# Shaping a minibinder against an integrase N-terminal domain

The target is the integrase SAM-like N-terminal domain-containing protein of *Dictyobacter vulcani*, or possibly one domain of it. The binder is a 64-residue, three-helix miniprotein.

Target sequence: MLKAFVNWGKTERIVPMKRRAQGEGSIYHRKDGRWVTTVYLENGKRKYLYLHSQEEAVRALQLANQAKMQGNLTNTHNETVEMFFLDWLRFRLQPRVRERTYQAYHDLIVKHILPTIGPIKLQKLTPMQIQQLYDLKRQQQYSPQTILNIHKLLRRVLENAVYLHHVQYNVCHKVHPPRQPKGI

Starting binder: DEDDALFEELKDIILSSGGDPDILLVLFQVFIERAKKHPGFTVEKYDRYYAIFREALREMRAAQ

Structure prediction before any mutation:
Amino acid sequence: MLKAFVNWGKTERIVPMKRRAQGEGSIYHRKDGRWVTTVYLENGKRKYLYLHSQEEAVRALQLANQAKMQGNLTNTHNETVEMFFLDWLRFRLQPRVRERTYQAYHDLIVKHILPTIGPIKLQKLTPMQIQQLYDLKRQQQYSPQTILNIHKLLRRVLENAVYLHHVQYNVCHKVHPPRQPKGI
Amino acid sequence: DEDDALFEELKDIILSSGGDPDILLVLFQVFIERAKKHPGFTVEKYDRYYAIFREALREMRAAQ
């Protein structure tokens, strides 16, 4: 018997309704091999997520429920500034620069940025919190150039957060760095 | 190979999201968490996956 035909029946959109419990969502296994996470919304509507494994379906349910508890359905609500900046260093910067350059950016972030704003949820970061960081650096007697370098780095990394859809806008656009735009 | 399989999986995730940007965001987060653990993960793959995701998200939001 040479013909072991595998008919996958790729009907990913057709989902038998299997409810396990109200309020939190459910997970079930489709006959085509896919896993389905069902998320219940406040208005009685449902969203269906299709995953390739039980582990992924469980993770998807966790992410969706976290977003629902906070009034929206985004997978980045619990992400902190620290988590995003460290991911950016590892995945965006480190592969593209020499080790010395990577270490300089890493040290700037870890020394100056993360101690003050690192614990703040990325999507909750405000221009005032960034201004307070700059004010703290002034109180600590750091030069205007050092504060400007911190600002430029913050702007760069947060622009990448907009590009990757972790936030809707770059809050650094509303913050005025200490550098003067003209001779005073 | 495995690069092609992950690439096809990402395309399938976009299709299965049904044009819902909220679903795509969740599915992509699950995908990228797993892809980051893959021993063959590179900056080029990271950039390609995010570029595809960003374009799909932009199209879905523009359709709303």
């Amino acid at each position: 018997m040479l013909k072991a035909f595998v008919n996958w029946g790729k009907t990913e959109r057709i989902v038998p309704m299997k409810r396990r419990a109200q309020g939190e969502g459910s997970i079930y296994h489709r006959k085509d091999g896919r896993w389905v996470t069902t998320v219940y919304l406040e208005n009685g509507k449902r969203k269906y997520l299709y995953l390739h494994s039980q582990e992924e379906a469980v993770r998807a349910l966790q992410l969706a429920n976290q977003a629902k508890m906070q009034g929206n359905l985004t997978n980045t609500h619990n992400e902190t500034v620290e988590m995003f900046f460290l991911d950016w260093l590892r995945f965006r910067l480190q592969p593209r620069v020499r080790e010395r350059t990577y270490q300089a950016y890493h040290d700037l972030i870890v020394k100056h940025i993360l101690p003050t704003i690192g614990p703040i949820k990325l999507q909750k970061l405000t221009p005032m919190q960034i201004q307070q960081l700059y004010d703290l650096k002034r109180q600590q007697q750091y030069s205007p150039q050092t504060i400007l370098n911190i600002h430029k780095l913050l702007r760069r990394v947060l622009e990448n957060a907009v590009y990757l859809h972790h936030v809707q806008y770059n809050v650094c656009h509303k913050v005025h760095p200490p550098r003067q735009p003209k001779g005073i | 190979d495995e690069d092609d399989a992950l690439f096809e999986e990402l395309k399938d995730i976009i299709l299965s999201s049904g044009g819902d940007p909220d679903i795509l965001l969740v599915l992509f987060q699950v995908f990228i968490e797993r892809a980051k653990k893959h021993p063959g993960f590179t900056v080029e793959k990271y950039d390609r996956y995010y570029a595809i995701f960003r374009e799909a998200l932009r199209e879905m939001r523009a359709a709303q």

The site is broad. Initially, binder helix 2 lies against target Leu49, Leu51, Ala60 and Leu63, flanked by charged Lys47, Glu56 and Arg59. Helix 3 and the preceding loop reach target Phe91, Arg92, Pro95, Arg96 and Tyr163 to His165.

All structures and binding effects described here are computed, and none is measured. Each design makes replacements in the template, the best binder so far, and is compared with it.

## Design 1

The replacements p.Val30Gly and p.Tyr50Arg are flagged for a predicted loss of affinity. In the template, Val30 in helix 2 rests against target Glu56, Arg59 and Ala60, and Tyr50 in helix 3 against target Leu164. The variant has no reliable pose. Glycine weakens helices and arginine trades a ring for a charge, so either could be responsible.

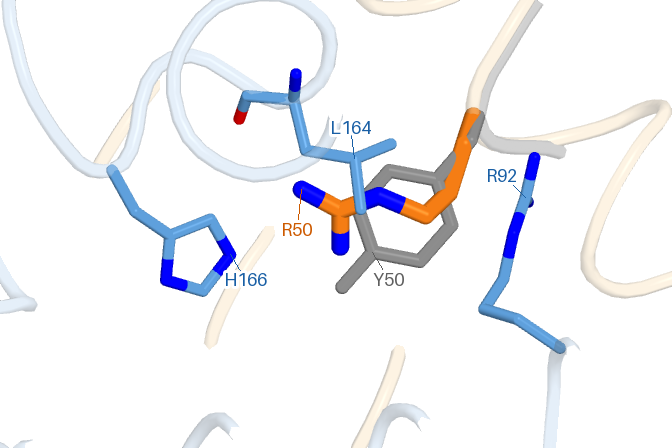
p.Tyr50Arg on the earlier pose near target Arg92, Leu164 and His166, with the old side chain gray, the new orange and target residues blue. Only one of the repeated predictions is pictured each time, with dashes for its possible hydrogen bonds; the text follows the consensus of the predictions, so the two can differ.

## Design 2

For p.Arg34Lys, the predicted result is a gain in binding over the template. Lysine keeps this helix 2 position's salt bridge to target Glu56 but loses arginine's packing against it. The pose shifts, and binder Glu9 leaves target His52. These contacts do not explain the gain. The template takes Lys34.

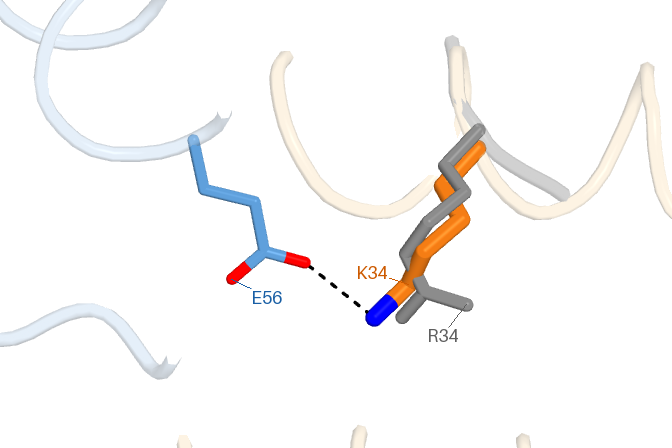
p.Arg34Lys beside target Glu56, with the old binder laid onto the new pose.

## Design 3

The computed verdict on p.Val30Gln is detrimental. Glutamine meets target Ala67 instead of valine's partners, Glu56, Arg59 and Ala60. As the pose shifts, binder Asp12 and Ser16 gain target Arg59 and Ala60, respectively, but binder Val26 loses target Leu49 and Ala60. A compact nonpolar side chain probably seats helix 2 better than a long polar one.

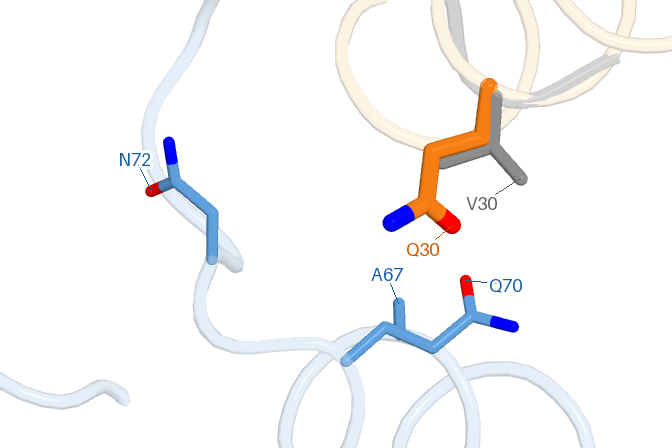
p.Val30Gln near target Ala67, Gln70 and Asn72, with the old binder laid onto the new pose.

## Design 4

Given p.Val26Ile, the variant is expected to surpass the template in binding. Valine in helix 2 contacts target Leu49, Ala60 and Ala64. Isoleucine keeps these and adds Leu63, suggesting that its extra carbon fills spare room on a hydrophobic surface. Ile26 is carried forward.

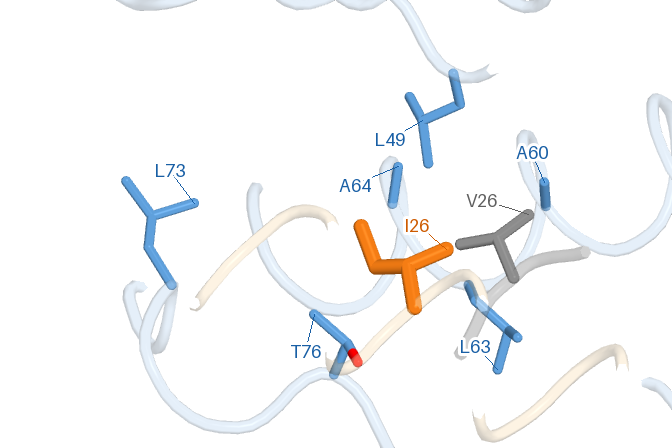
p.Val26Ile among target Leu49, Ala60, Leu63 and Ala64.

## Design 5

Together, p.Glu33Ser and p.Asp47Glu are predicted to favor binding. Position 33 in helix 2 gives up its salt bridge to target Arg59 and retains no steady contact. In helix 3, the longer acid at 47 pairs with target Arg96 instead of Arg92. The binder adopts a different pose, in which its Asp12 pairs with target Arg59. Neither replacement can be credited alone, and both enter the template.

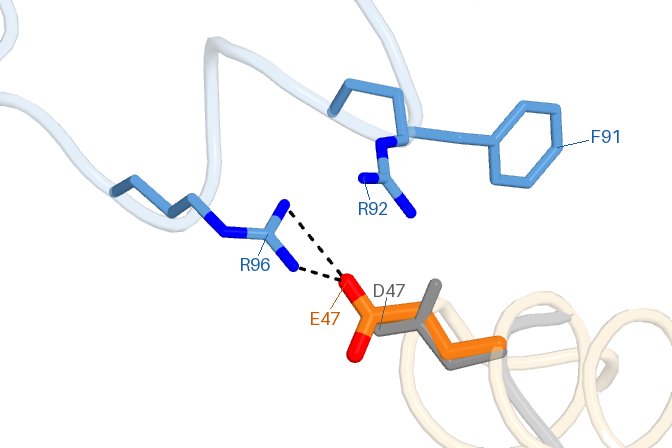
p.Asp47Glu near target Phe91, Arg92 and Arg96, with the old binder laid onto the new pose.

## Design 6

The short version for p.Leu15Phe with p.Leu25His is much worse predicted binding. Leu15 in helix 1 lies against target Glu56, while Leu25 in helix 2 only grazes target His165. No dependable pose emerges with the two rings. Crowding at 15 or added polarity at 25 may be the cause.

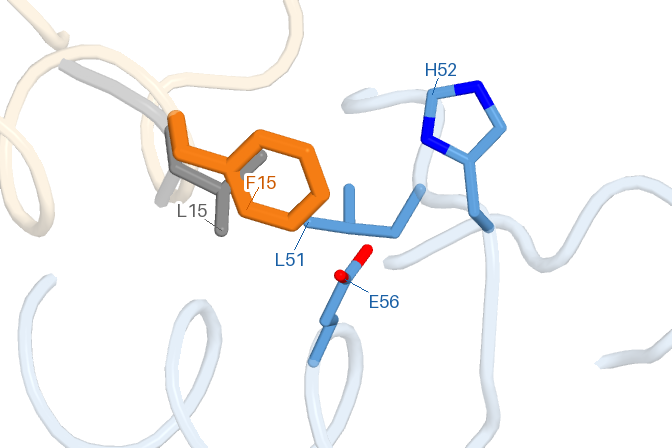
p.Leu15Phe on the earlier pose near target Leu51, His52 and Glu56.

## Design 7

The set p.Asp20Glu, p.Leu27Val, p.Phe41Trp and p.Glu47Arg is flagged for a large predicted loss of affinity. In the template, loop residue Asp20 pairs with target Lys47, Leu27 contacts target Leu63, Phe41 meets target Phe91, and Glu47 pairs with target Arg96. The variant cannot be placed reliably. Charge reversal beside a target arginine is a plausible cause, although three side chains also change size.

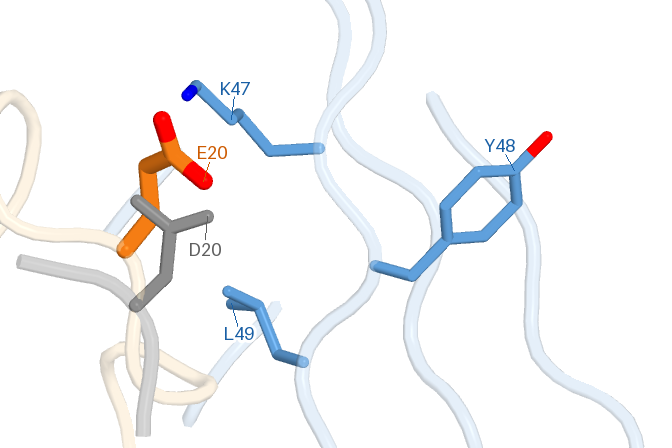
p.Asp20Glu on the earlier pose near target Lys47, Tyr48 and Leu49.

## Design 8

With p.Asp12Gly, p.Leu15Phe, p.Tyr46Pro and p.Arg54His, modelled binding shows a large loss relative to the template. The original residues engage target Arg59, Glu56, Phe91 and Tyr163, respectively. Arg54 in helix 3 is especially well connected, with hydrogen bonding that includes the Tyr163 backbone and packing against target His165. The variant's pose is uncertain. Histidine may lack the reach, and glycine and proline may destabilize their helices.

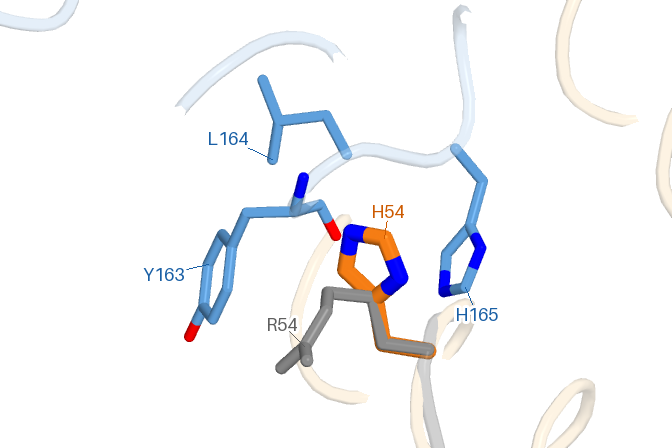
p.Arg54His on the earlier pose near target Tyr163, Leu164 and His165.

## Design 9

The computed verdict on p.Ser16Trp with p.Leu57Tyr is strongly detrimental. Ser16 in helix 1 sits against target Ala60, and Leu57 in helix 3 against target His165. No credible pose remains. Tryptophan may not fit where serine does, though the tyrosine could also contribute.

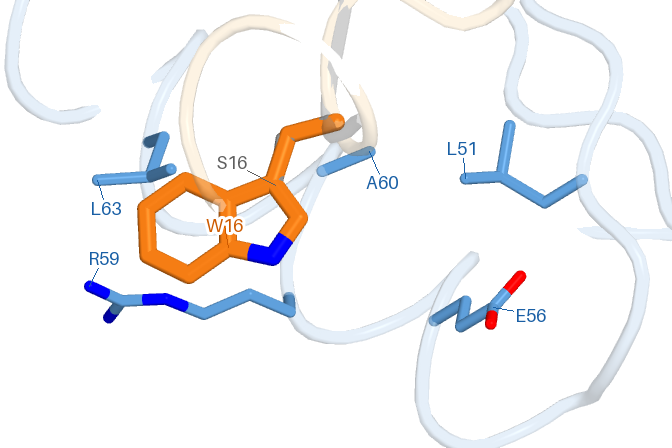
p.Ser16Trp on the earlier pose near target Arg59, Ala60 and Leu63.

## Design 10

Given p.Leu25Ala, the variant is expected to fall far short of the template in binding. Leucine merely brushes target His165, yet shortening it leaves no trustworthy pose. Target contacts do not account for this. Leu25 may support the binder's own fold, which would also fit design 6.

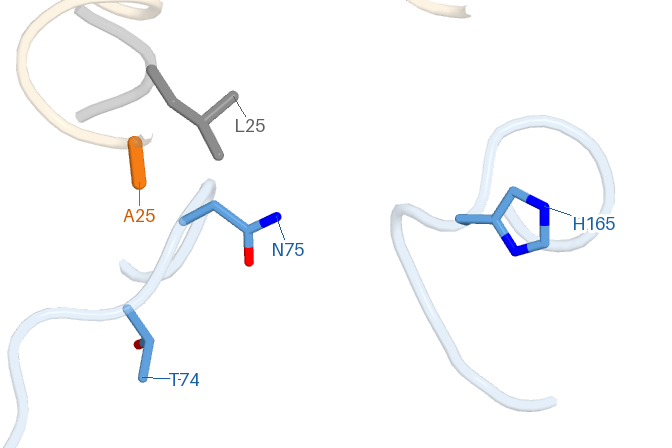
p.Leu25Ala near target Thr74, Asn75 and His165.

## Design 11

Together, p.Asp12Pro, p.Lys36Gln, p.Phe53Leu and p.Arg54Tyr are predicted to disfavor binding strongly. Asp12 and Lys36 form salt bridges to target Arg59 and Asp87, Phe53 lies against target His165, and Arg54 hydrogen-bonds to target Tyr163. The variant has no dependable pose. It removes three charges and puts proline in helix 1, so the cause cannot be isolated.

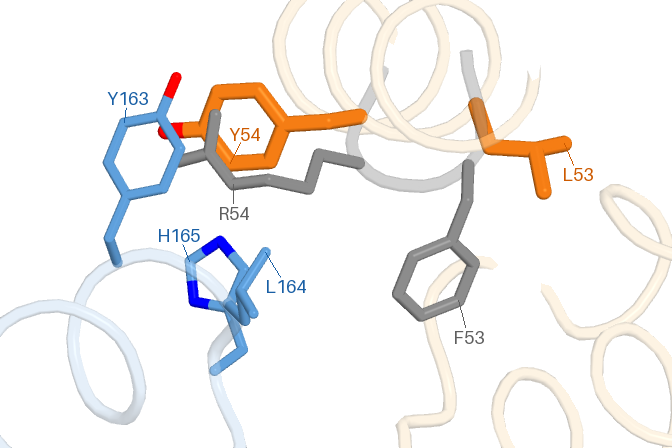
p.Arg54Tyr and p.Phe53Leu near target Tyr163, Leu164 and His165.

## Design 12

In brief, p.Tyr50His gives worse predicted binding. Tyrosine packs against target Leu164 and His166 and hydrogen-bonds to the latter. Histidine preserves the hydrogen bond and the Leu164 contact but loses the packing on His166. The larger aromatic ring probably covers this patch better.

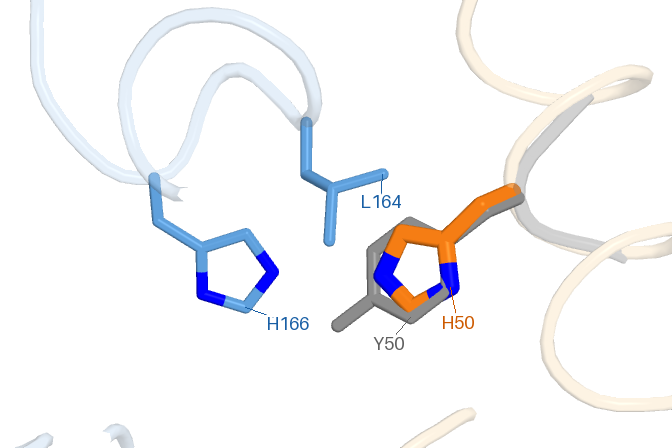
p.Tyr50His beside target Leu164 and His166.

## Design 13

The set p.Asp12Ser, p.Ser16Ala, p.Phe41Ile and p.Val43Ala is flagged for a predicted gain in affinity. Ser12 exchanges the salt bridge to target Arg59 for a hydrogen bond. The other positions keep their target partners: Ala60 for Ala16, Phe91 for Ile41, and Phe91 and Pro95 for Ala43.

Binder Lys36 also gains a backbone hydrogen bond with target Arg90, and Glu47 adds a salt bridge to target Arg92. Smaller side chains may let the surfaces settle closer, but their contributions cannot be separated. All four enter the template.

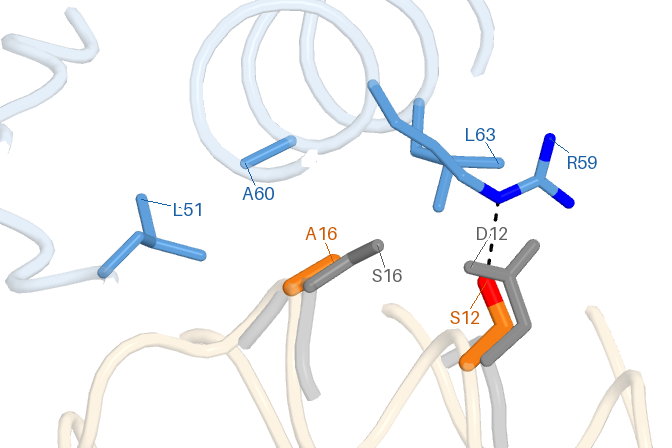
p.Ser16Ala and p.Asp12Ser near target Arg59, Ala60 and Leu63.

## Design 14

For p.Ala16Gly with p.Ile26Tyr, modelled binding lies far below that of the template. Glycine only skims target Ala60 and its neighbors. Ile26, which contacts target Leu73 in the current pose, gives way to a tyrosine against target Leu41 and Ala67. Binder Asp20 and Leu27 lose their packing on target Leu49 and Leu63, respectively. The ring may wedge helix 2 away, while glycine may loosen helix 1.

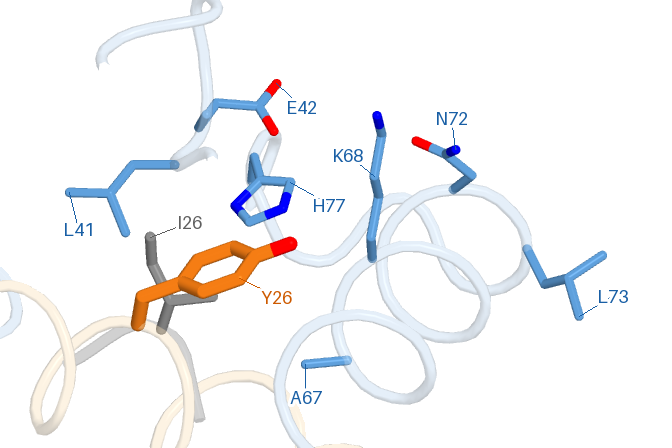
p.Ile26Tyr near target Leu41, Ala67 and Leu73.

## Design 15

The computed verdict on p.Ser17Tyr, p.Ile41Asp, p.Thr42Leu and p.Tyr50Val is strongly detrimental. Ser17 and Thr42 make only glancing contact with target Leu49 and Phe91, whereas Ile41 rests on Phe91 and Tyr50 covers target Leu164 and His166. No reliable pose results. A charge against Phe91 and the loss of the tyrosine ring are both plausible causes.

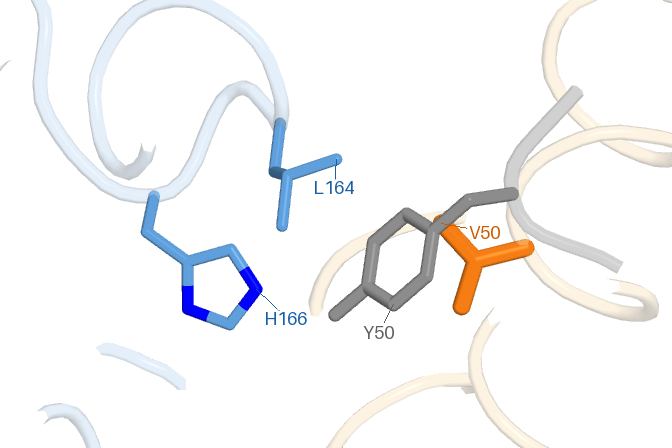
p.Tyr50Val on the earlier pose beside target Leu164 and His166.

## Design 16

Given p.Ala16Glu, the variant is expected to bind far more weakly than the template. The pose shifts, and alanine's snug contact with target Ala60 becomes marginal contact with Leu49, Glu56, Arg59, Ala60 and Leu63. Glutamate is probably too long and too charged for this close approach, and target Glu56 may repel it.

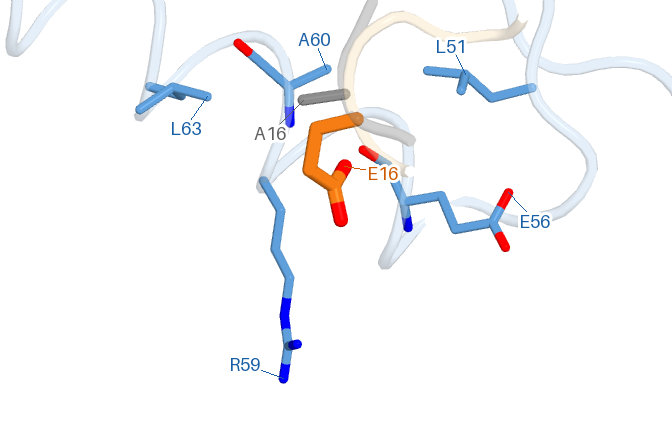
p.Ala16Glu near target Glu56, Arg59, Ala60 and Leu63.

## The final binder

Design 13 is the best overall, with a confidently modelled interface and far better predicted binding than the start. It carries p.Asp12Ser, p.Ser16Ala, p.Val26Ile, p.Glu33Ser, p.Arg34Lys, p.Phe41Ile, p.Val43Ala and p.Asp47Glu.

Final binder: DEDDALFEELKSIILASGGDPDILLILFQVFISKAKKHPGITAEKYERYYAIFREALREMRAAQ

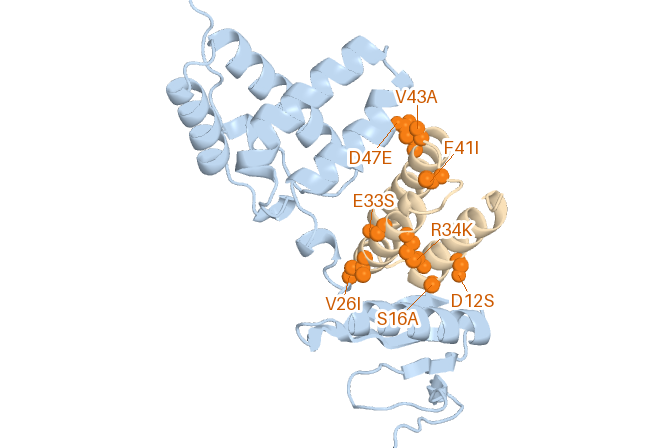
The final complex, with the target pale blue, the binder pale orange and side chains that differ from the start as orange spheres.

## What the target asks of a binder

Along helices 1 and 2, the predictions favor a small residue at binder position 16, facing target Ala60, and aliphatic side chains at 23, 26, 27 and 30, facing target Leu49, Leu73, Leu63 and Asn72, respectively. Leucine is preferred at 25 despite its slight contact.

The favored design also complements the target's charges. Binder Asp20 and Asp22 meet target Lys47, Lys36 meets target Asp87, and Glu47 meets target Arg92 and Arg96, while Ser12 hydrogen-bonds to target Arg59. Binder Ile41, Ala43 and Tyr46 cover target Phe91, and Tyr50, Phe53, Arg54 and Leu57 engage target Tyr163 to His166 through packing and hydrogen bonds. Many of these positions are varied only in groups or not at all, so their individual requirements are less certain.

The predictions argue most directly against glutamate at binder position 16, alanine at 25, glutamine at 30 and histidine at 50. Grouped replacements also suggest avoiding glycine or proline in the helices, bulky rings at 16 and 26, a charge at 41, a positive residue at 47 and the loss of Arg54.